The starting design was a helical minibinder of 83 residues, modelled against a Rad60/SUMO-like domain-containing protein. All structures and outcomes described here were predicted by computation, and none was measured at the bench.

Target sequence: MEVDEMDPHKMTLQELGKHFYGRTVQFKLKNGKTKTIFVQDIMNEEDDEPELTFIGGSEENEVRISEIVSACEIKK

Starting binder sequence: MSKEELYKEFKEVIEELDKENKEAIEEIAEELADVLEDMPEQIKEAGREYIKEQYEHGGIKEIQNWVKRLKKRPNKLILLFNQ

Co-folded model of the target and the binder:
Amino acid sequence: MEVDEMDPHKMTLQELGKHFYGRTVQFKLKNGKTKTIFVQDIMNEEDDEPELTFIGGSEENEVRISEIVSACEIKK
Amino acid sequence: MSKEELYKEFKEVIEELDKENKEAIEEIAEELADVLEDMPEQIKEAGREYIKEQYEHGGIKEIQNWVKRLKKRPNKLILLFNQ
């Protein structure tokens, strides 16, 4: 199955917003685990966040870009 | 699109999704219209899709959380959207 798996390290903030903002995203992490969050915000140094961070919605989950291997949107 | 038109549009979208939280819906629609009033038209139009995604994920509370984040840094939406 063709999955829209992407590498956030190669994307601009605008591209990250287009593909992930307001969507449920599965992140594959460097520790071999996955983490699925609904991306309600993307924070960076302008938000006083030292590295780019994906913020979960109603759950206070965070995924930092340094933890990520790849990301894909989970479609209904 | 004017602030008043955005308010009506967002209120109608949310009312199609939620029939019980009328006071919260009005507050959300007003706050979203205020935040998005000065945004590009593509972002205003995308707002309806984002409302639906937020609601689908966590109902009216998810939309409320989203509005709170937007109010903190409204100009970030311009950076996050593909115009």
């Amino acid at each position: 199955m063709e999955v829209d798996e992407m590498d956030p390290h190669k994307m601009t903030l605008q591209e990250l917003g287009k593909h992930f903002y307001g969507r449920t995203v599965q992140f594959k992490l460097k520790n071999g685990k996955t983490k699925t969050i609904f991306v309600q915000d993307i924070m960076n140094e302008e938000d006083d966040e030292p590295e780019l961070t994906f913020i979960g919605g109603s759950e206070e989950n965070e995924v930092r870009i340094s933890e990520i291997v790849s990301a894909c949107e989970i479609k209904k | 699109m004017s602030k008043e038109e955005l308010y009506k549009e967002f209120k109608e979208v949310i009312e199609e999704l939620d029939k019980e939280n009328k006071e919260a819906i009005e507050e959300i629609a007003e706050e979203l219209a205020d935040v998005l009033e000065d945004m590009p038209e593509q972002i205003k139009e995308a707002g309806r899709e984002y409302i639906k995604e937020q609601y689908e994920h966590g109902g009216i509370k998810e939309i409320q959380n989203w509005v709170k984040r937007l109010k903190k840094r409204p100009n970030k939406l311009i950076l996050l959207f593909n115009q």

The binder met the target mainly through three helices. Helix 3 lay across the target's Tyr21, Gly22 and Phe38, while helix 4 faced the strand carrying Gln40 and Asp41. The following loop and helix 5 brought basic side chains to the target's Asp41, Glu46 and Asp47, and leucines to a patch formed by its Leu13, Gly17, Tyr21 and Ile42. Each variant was ranked against the working design, meaning the best sequence up to that point.

The first trial, H57K, underperformed the starting design in silico by a wide margin. The binder's His57, in helix 3, had rested against the target's Phe38, and with lysine there the binder could not be placed reliably. A flexible, charged chain was probably a poor replacement for a flat ring beside this aromatic residue.

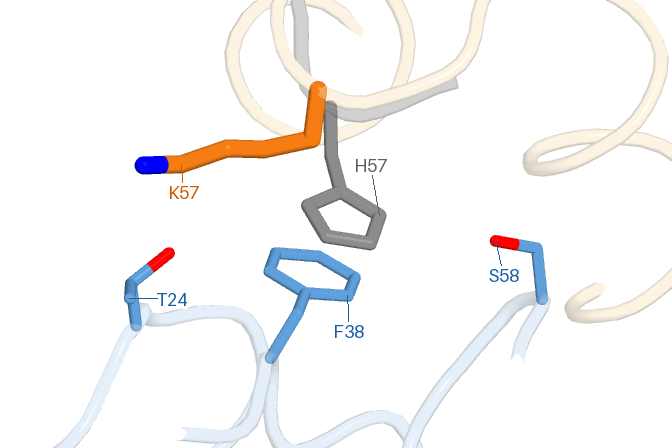
H57K laid onto the earlier design's pose, with the old side chain in gray, the new one in orange and the target's Thr24, Phe38 and Ser58 in blue. Only one of the repeated predictions is pictured each time, with dashes for its possible hydrogen bonds; only those that persist from model to model count as bonds in the text.

R73K, K76L and N82D together underperformed in silico. The binder's Arg73 had formed salt bridges with the target's Glu46 and Asp47, its Lys76 had bridged Asp41 and Asp47, and its Asn82 had touched Lys18. No dependable pose emerged. Removing a positive charge from an acidic site was a plausible cause, although the substitutions were not separated.

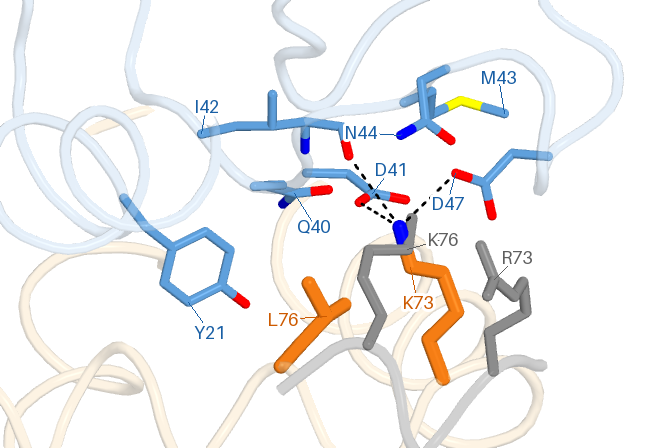
R73K and K76L beside the target's Asp41, Ile42 and Asp47.

The next trial combined Y50I, H57V and R69S, and it underperformed in silico. It removed the helix 3 rings that had met the target's Tyr21, Gly22 and Phe38, along with a helix 4 arginine that had hydrogen-bonded to Gln40 and paired with Asp41. Serine, short and neutral, seemed unlikely to do the same work, but the variant's placement was too uncertain to tell.

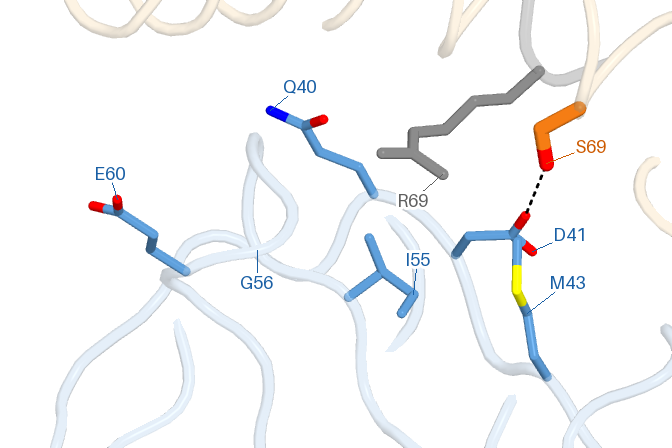
R69S near the target's Gln40, Asp41 and Ile55.

With Y50L, Q54E and E56K, all in helix 3, the binder underperformed in silico. Its Tyr50 had covered the target's Tyr21 and Gly22, its Gln54 had hydrogen-bonded to Gln40, and its Glu56 had formed a salt bridge with the target's own Lys76. The new contacts could not be assigned, though reversing the charge at position 56 may have turned attraction into repulsion.

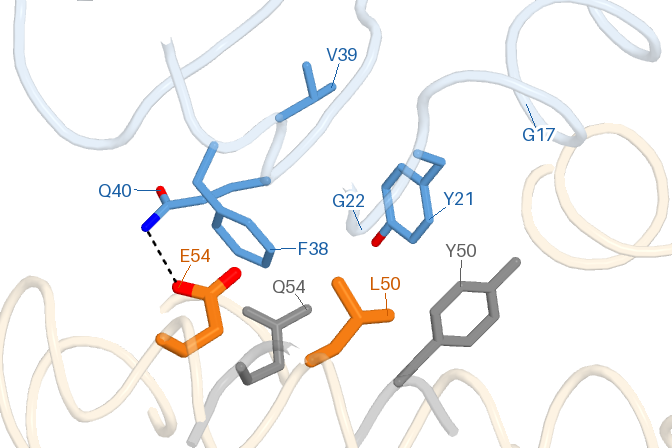
Y50L and Q54E with the target's Tyr21, Gly22, Phe38 and Gln40.

A variant carrying Q54N, E62A and L80F outperformed the starting design in silico. The binder's shorter Asn54 still reached the target's Phe38 and Gln40. Ala62, in helix 4, gave up the glutamate's contacts with the target's Phe38, Gly57 and Ser58, keeping only a backbone hydrogen bond to Gln40. Phe80, in helix 5, covered the same hydrophobic patch as leucine but lost a backbone hydrogen bond to the target's Lys18, while neighbouring Leu79 gained contact with Gln14. These mostly subtractive changes did not readily explain the gain. All three substitutions entered the working design.

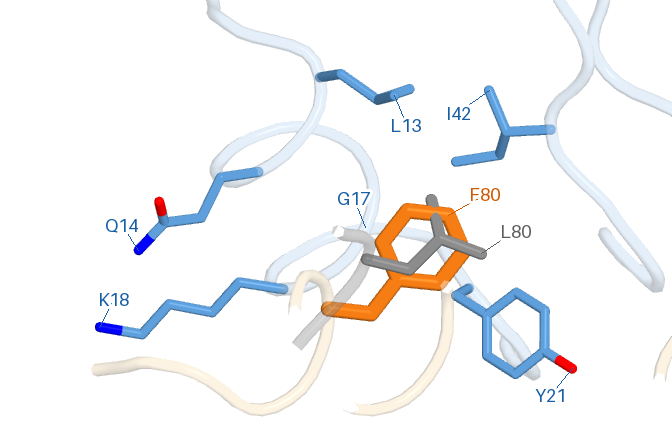
L80F among the target's Leu13, Gly17, Tyr21 and Ile42.

Against this new working design, N54Y, R69K and F80V underperformed in silico. The binder's Tyr54 reached the target's Gly22 and the backbone of Gln40, but Ala62 and Trp66 of the binder lost their contacts with that glutamine. Lys69 lacked the arginine's salt bridge to the target's Asp41, and Val80 fell short of its Leu13 and Ile42. Any of these losses could have contributed.

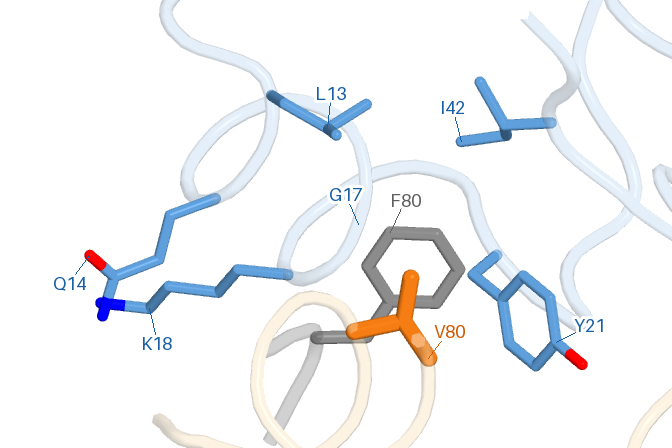
F80V with the target's Leu13, Gly17, Tyr21 and Ile42.

The combination of R73Q, K76E and F80A underperformed heavily in silico. It neutralised one binder charge and reversed another opposite the target's Asp41, Glu46 and Asp47, and it left only a methyl group where a ring had covered the hydrophobic patch. The binder had no convincing placement, consistent with damage to both charge pairing and nonpolar burial.

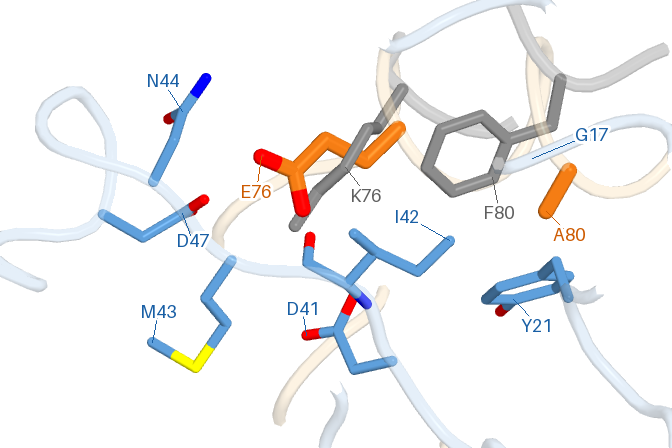
F80A and K76E laid onto the earlier design's pose, near the target's Tyr21, Asp41, Ile42 and Asp47.

Tested alone, F80M underperformed in silico. Methionine touched the same target residues as phenylalanine and restored the backbone hydrogen bond to Lys18, while the binder's Asn54 lost contact with Phe38. The contacts offered little explanation, although a flexible side chain may have filled the patch less effectively than a rigid ring.

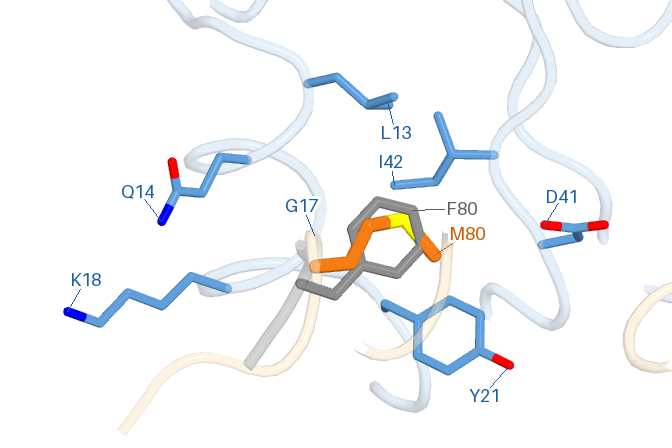
F80M against the target's Leu13, Gly17, Lys18, Tyr21 and Ile42.

The trial of L79R, F80L and N82E outperformed the working design in silico. The binder's Leu79 had leaned on the target's Leu13 and Gln14, whereas Arg79 formed salt bridges with Glu46 and Asp47 and a backbone hydrogen bond to Gln14. Leu80 stayed on the hydrophobic patch, now joined by the binder's Phe81, and Glu82 only grazed the target's Gln14. The binder's Arg73 exchanged its bridge to Glu46 for one to Asp48, and Arg69 lost its hydrogen bond to Gln40. Fuller pairing with the acidic loop was a likely benefit, though no substitution was isolated. All three were carried forward.

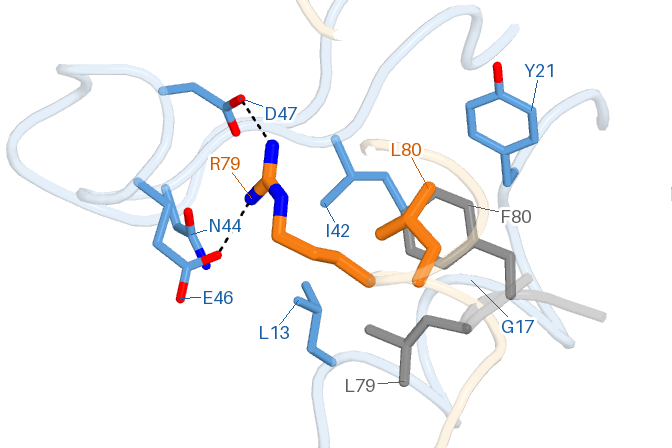
F80L and L79R with the target's Leu13, Tyr21, Glu46 and Asp47.

K76R, E82K and Q83R produced a variant that greatly underperformed in silico. The binder's Arg76 kept the salt bridges to the target's Asp41 and Asp47 but lost lysine's hydrogen bond to the Ile42 backbone. Binder positions 82 and 83 made little or no contact before or after. The lost bond may have mattered, as may the added positive charge at the binder's terminus.

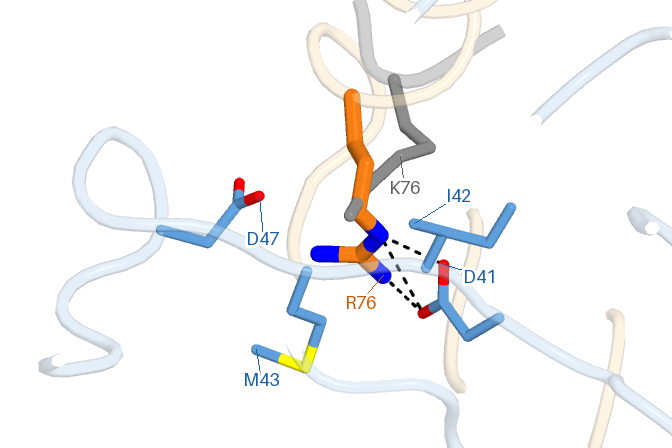
K76R beside the target's Asp41, Ile42, Met43 and Asp47.

On its own, Y50L outperformed the working design in silico and was retained. Tyrosine had touched the target's Tyr21 and Gly22, while leucine touched only Tyr21. The contacts did not account for the improvement, although a compact nonpolar side chain may have fitted more easily. The same substitution had been part of a losing variant with Q54E and E56K, which suggested that those partners, or the earlier background, were responsible there.

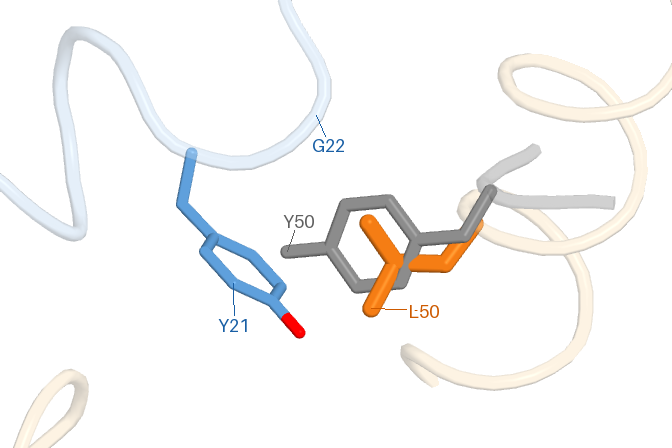
Y50L next to the target's Tyr21 and Gly22.

H57K was then applied to the updated working design, and it underperformed sharply in silico. As before, histidine had lain against the target's Phe38, and the lysine variant could not be positioned with confidence. The same result in two backgrounds strengthened the inference that this site preferred the ring to a long cationic chain.

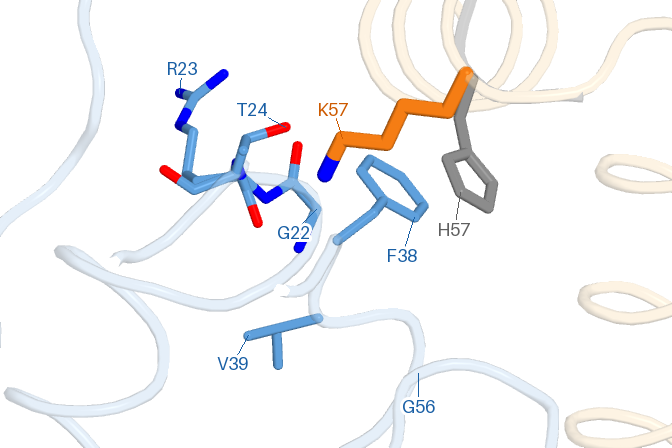
H57K laid onto the earlier design's pose, near the target's Arg23, Thr24 and Phe38.

When K76R, R79L and F81Y were combined, the design underperformed by a large margin in silico. The binder's Arg76 again lacked the bond to the target's Ile42 backbone. Leu79 surrendered the salt bridges to the target's Glu46 and Asp47 and hydrogen bonds to Gln14 and Asn44, while Tyr81 left Gly17 and Tyr21 and made a backbone hydrogen bond to Gln14. Helix 5 thus lost polar and nonpolar contacts together, and their effects could not be disentangled.

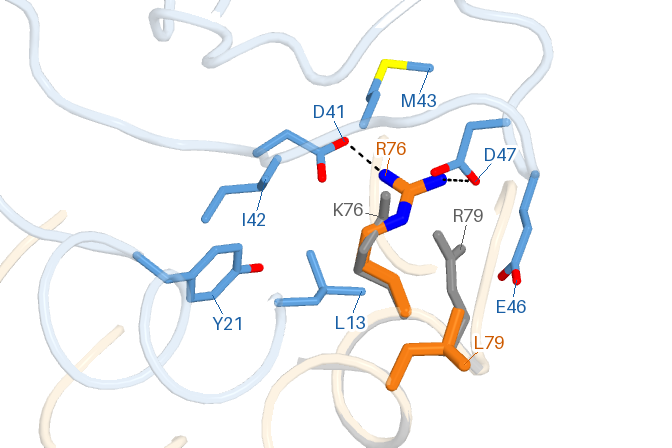
K76R and R79L with the target's Asp41, Ile42, Glu46 and Asp47.

A trial of N54Q, W66L and F81L underperformed severely in silico. The binder's Asn54 had hydrogen-bonded to the target's Gln40, its Trp66 had hydrogen-bonded to Tyr21 while lying against Gln40, and its Phe81 had covered Gly17 and Tyr21. The variant's pose was unresolved. Since glutamine at position 54 had earlier made the same contacts as asparagine, the loss of the aromatic side chains seemed the likelier cause.

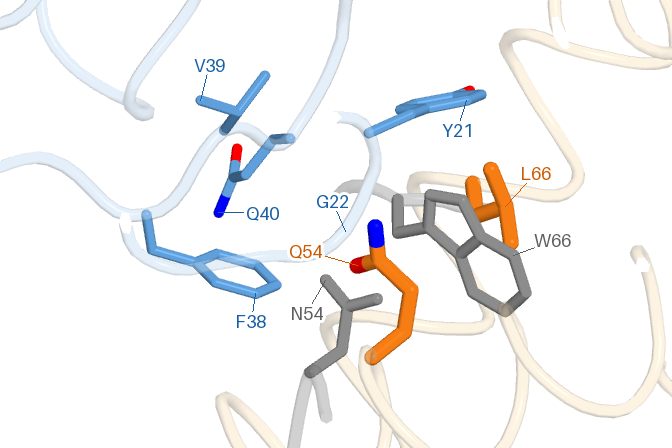
N54Q and W66L near the target's Tyr21, Phe38 and Gln40.

The single substitution A62L performed about level with the working design in silico. Leucine kept the backbone hydrogen bond to the target's Gln40 and added contact with that residue and Phe38. Small gains elsewhere came with lost contacts between helix 3 and the target's Lys76, so the effects may have cancelled. Alanine remained in the working design.

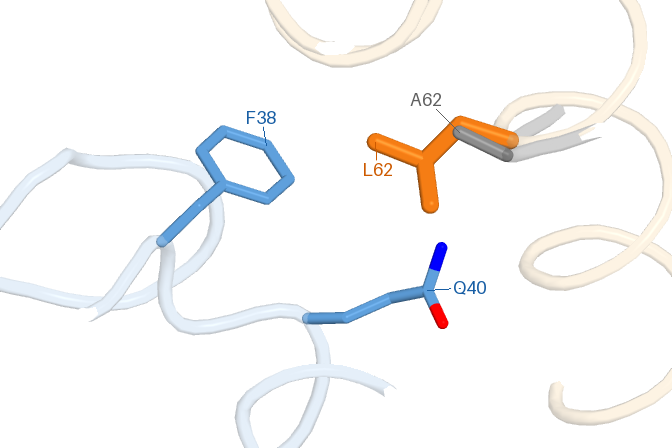
A62L beside the target's Phe38 and Gln40.

Introduced together, E49R, L50F and K76G strongly underperformed in silico. The binder's Glu49 had only brushed the target's Arg23, whereas Arg49 hydrogen-bonded to the Gly22 backbone but set a like charge beside that arginine. Phe50 added contact with the target's Gly22. Gly76 lost all of lysine's bonds to the target's Asp41, Asp47 and Ile42, and the binder's Arg73 shifted from Asp48 toward Asp41. Repulsion, the missing lysine and glycine's tendency to loosen helices were all plausible contributors.

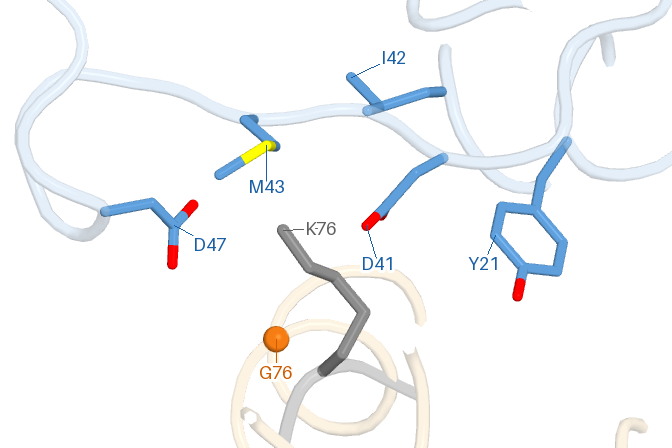
K76G with the target's Asp41, Ile42 and Asp47.

The best design of the series was the one obtained with Y50L alone, and it far outperformed the starting design in silico. It differed from the start by Y50L, Q54N, E62A, L79R and N82E, position 80 having returned to leucine.

Final binder sequence: MSKEELYKEFKEVIEELDKENKEAIEEIAEELADVLEDMPEQIKEAGRELIKENYEHGGIKAIQNWVKRLKKRPNKLIRLFEQ

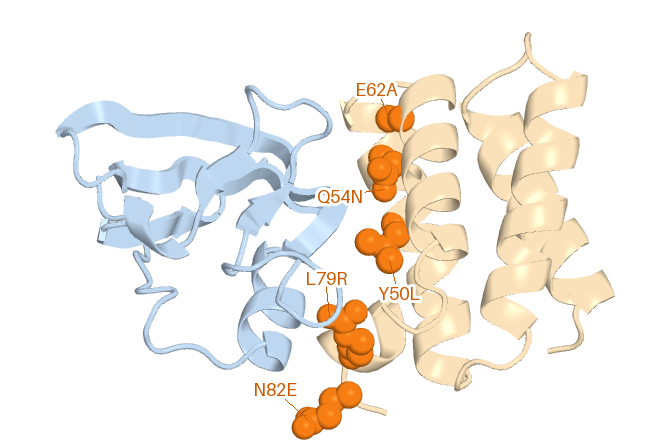
The final complex, with the target in pale blue, the binder in pale orange and the side chains that differ from the start as orange spheres.

Overall, the predictions favoured a binder that met the target's Asp41 and its acidic loop, Glu46 to Asp48, with arginines at positions 69, 73 and 79 and lysine at 76. That lysine also bonded to the target's Ile42 backbone, and every variant replacing it underperformed, although each carried other substitutions. Around the target's Tyr21 they favoured hydrophobic binder residues: leucine over tyrosine at 50, leucine at 77, phenylalanine at 81, and leucine or phenylalanine at 80, with Trp66 supplying a hydrogen bond. Along the target's Phe38 and Gln40, the preferred binders had histidine at 57 and a small amide at 54, while position 62 accepted alanine or leucine. Binder glutamates at 53 and 56 complemented the target's Arg23 and Lys76.

The predictions argued most directly against lysine at binder position 57, and against methionine in place of phenylalanine at 80. Less directly, because the evidence came from combined substitutions, they disfavoured small side chains at 80, loss of the rings at 66 and 81, and any charge placed opposite a like charge on the target.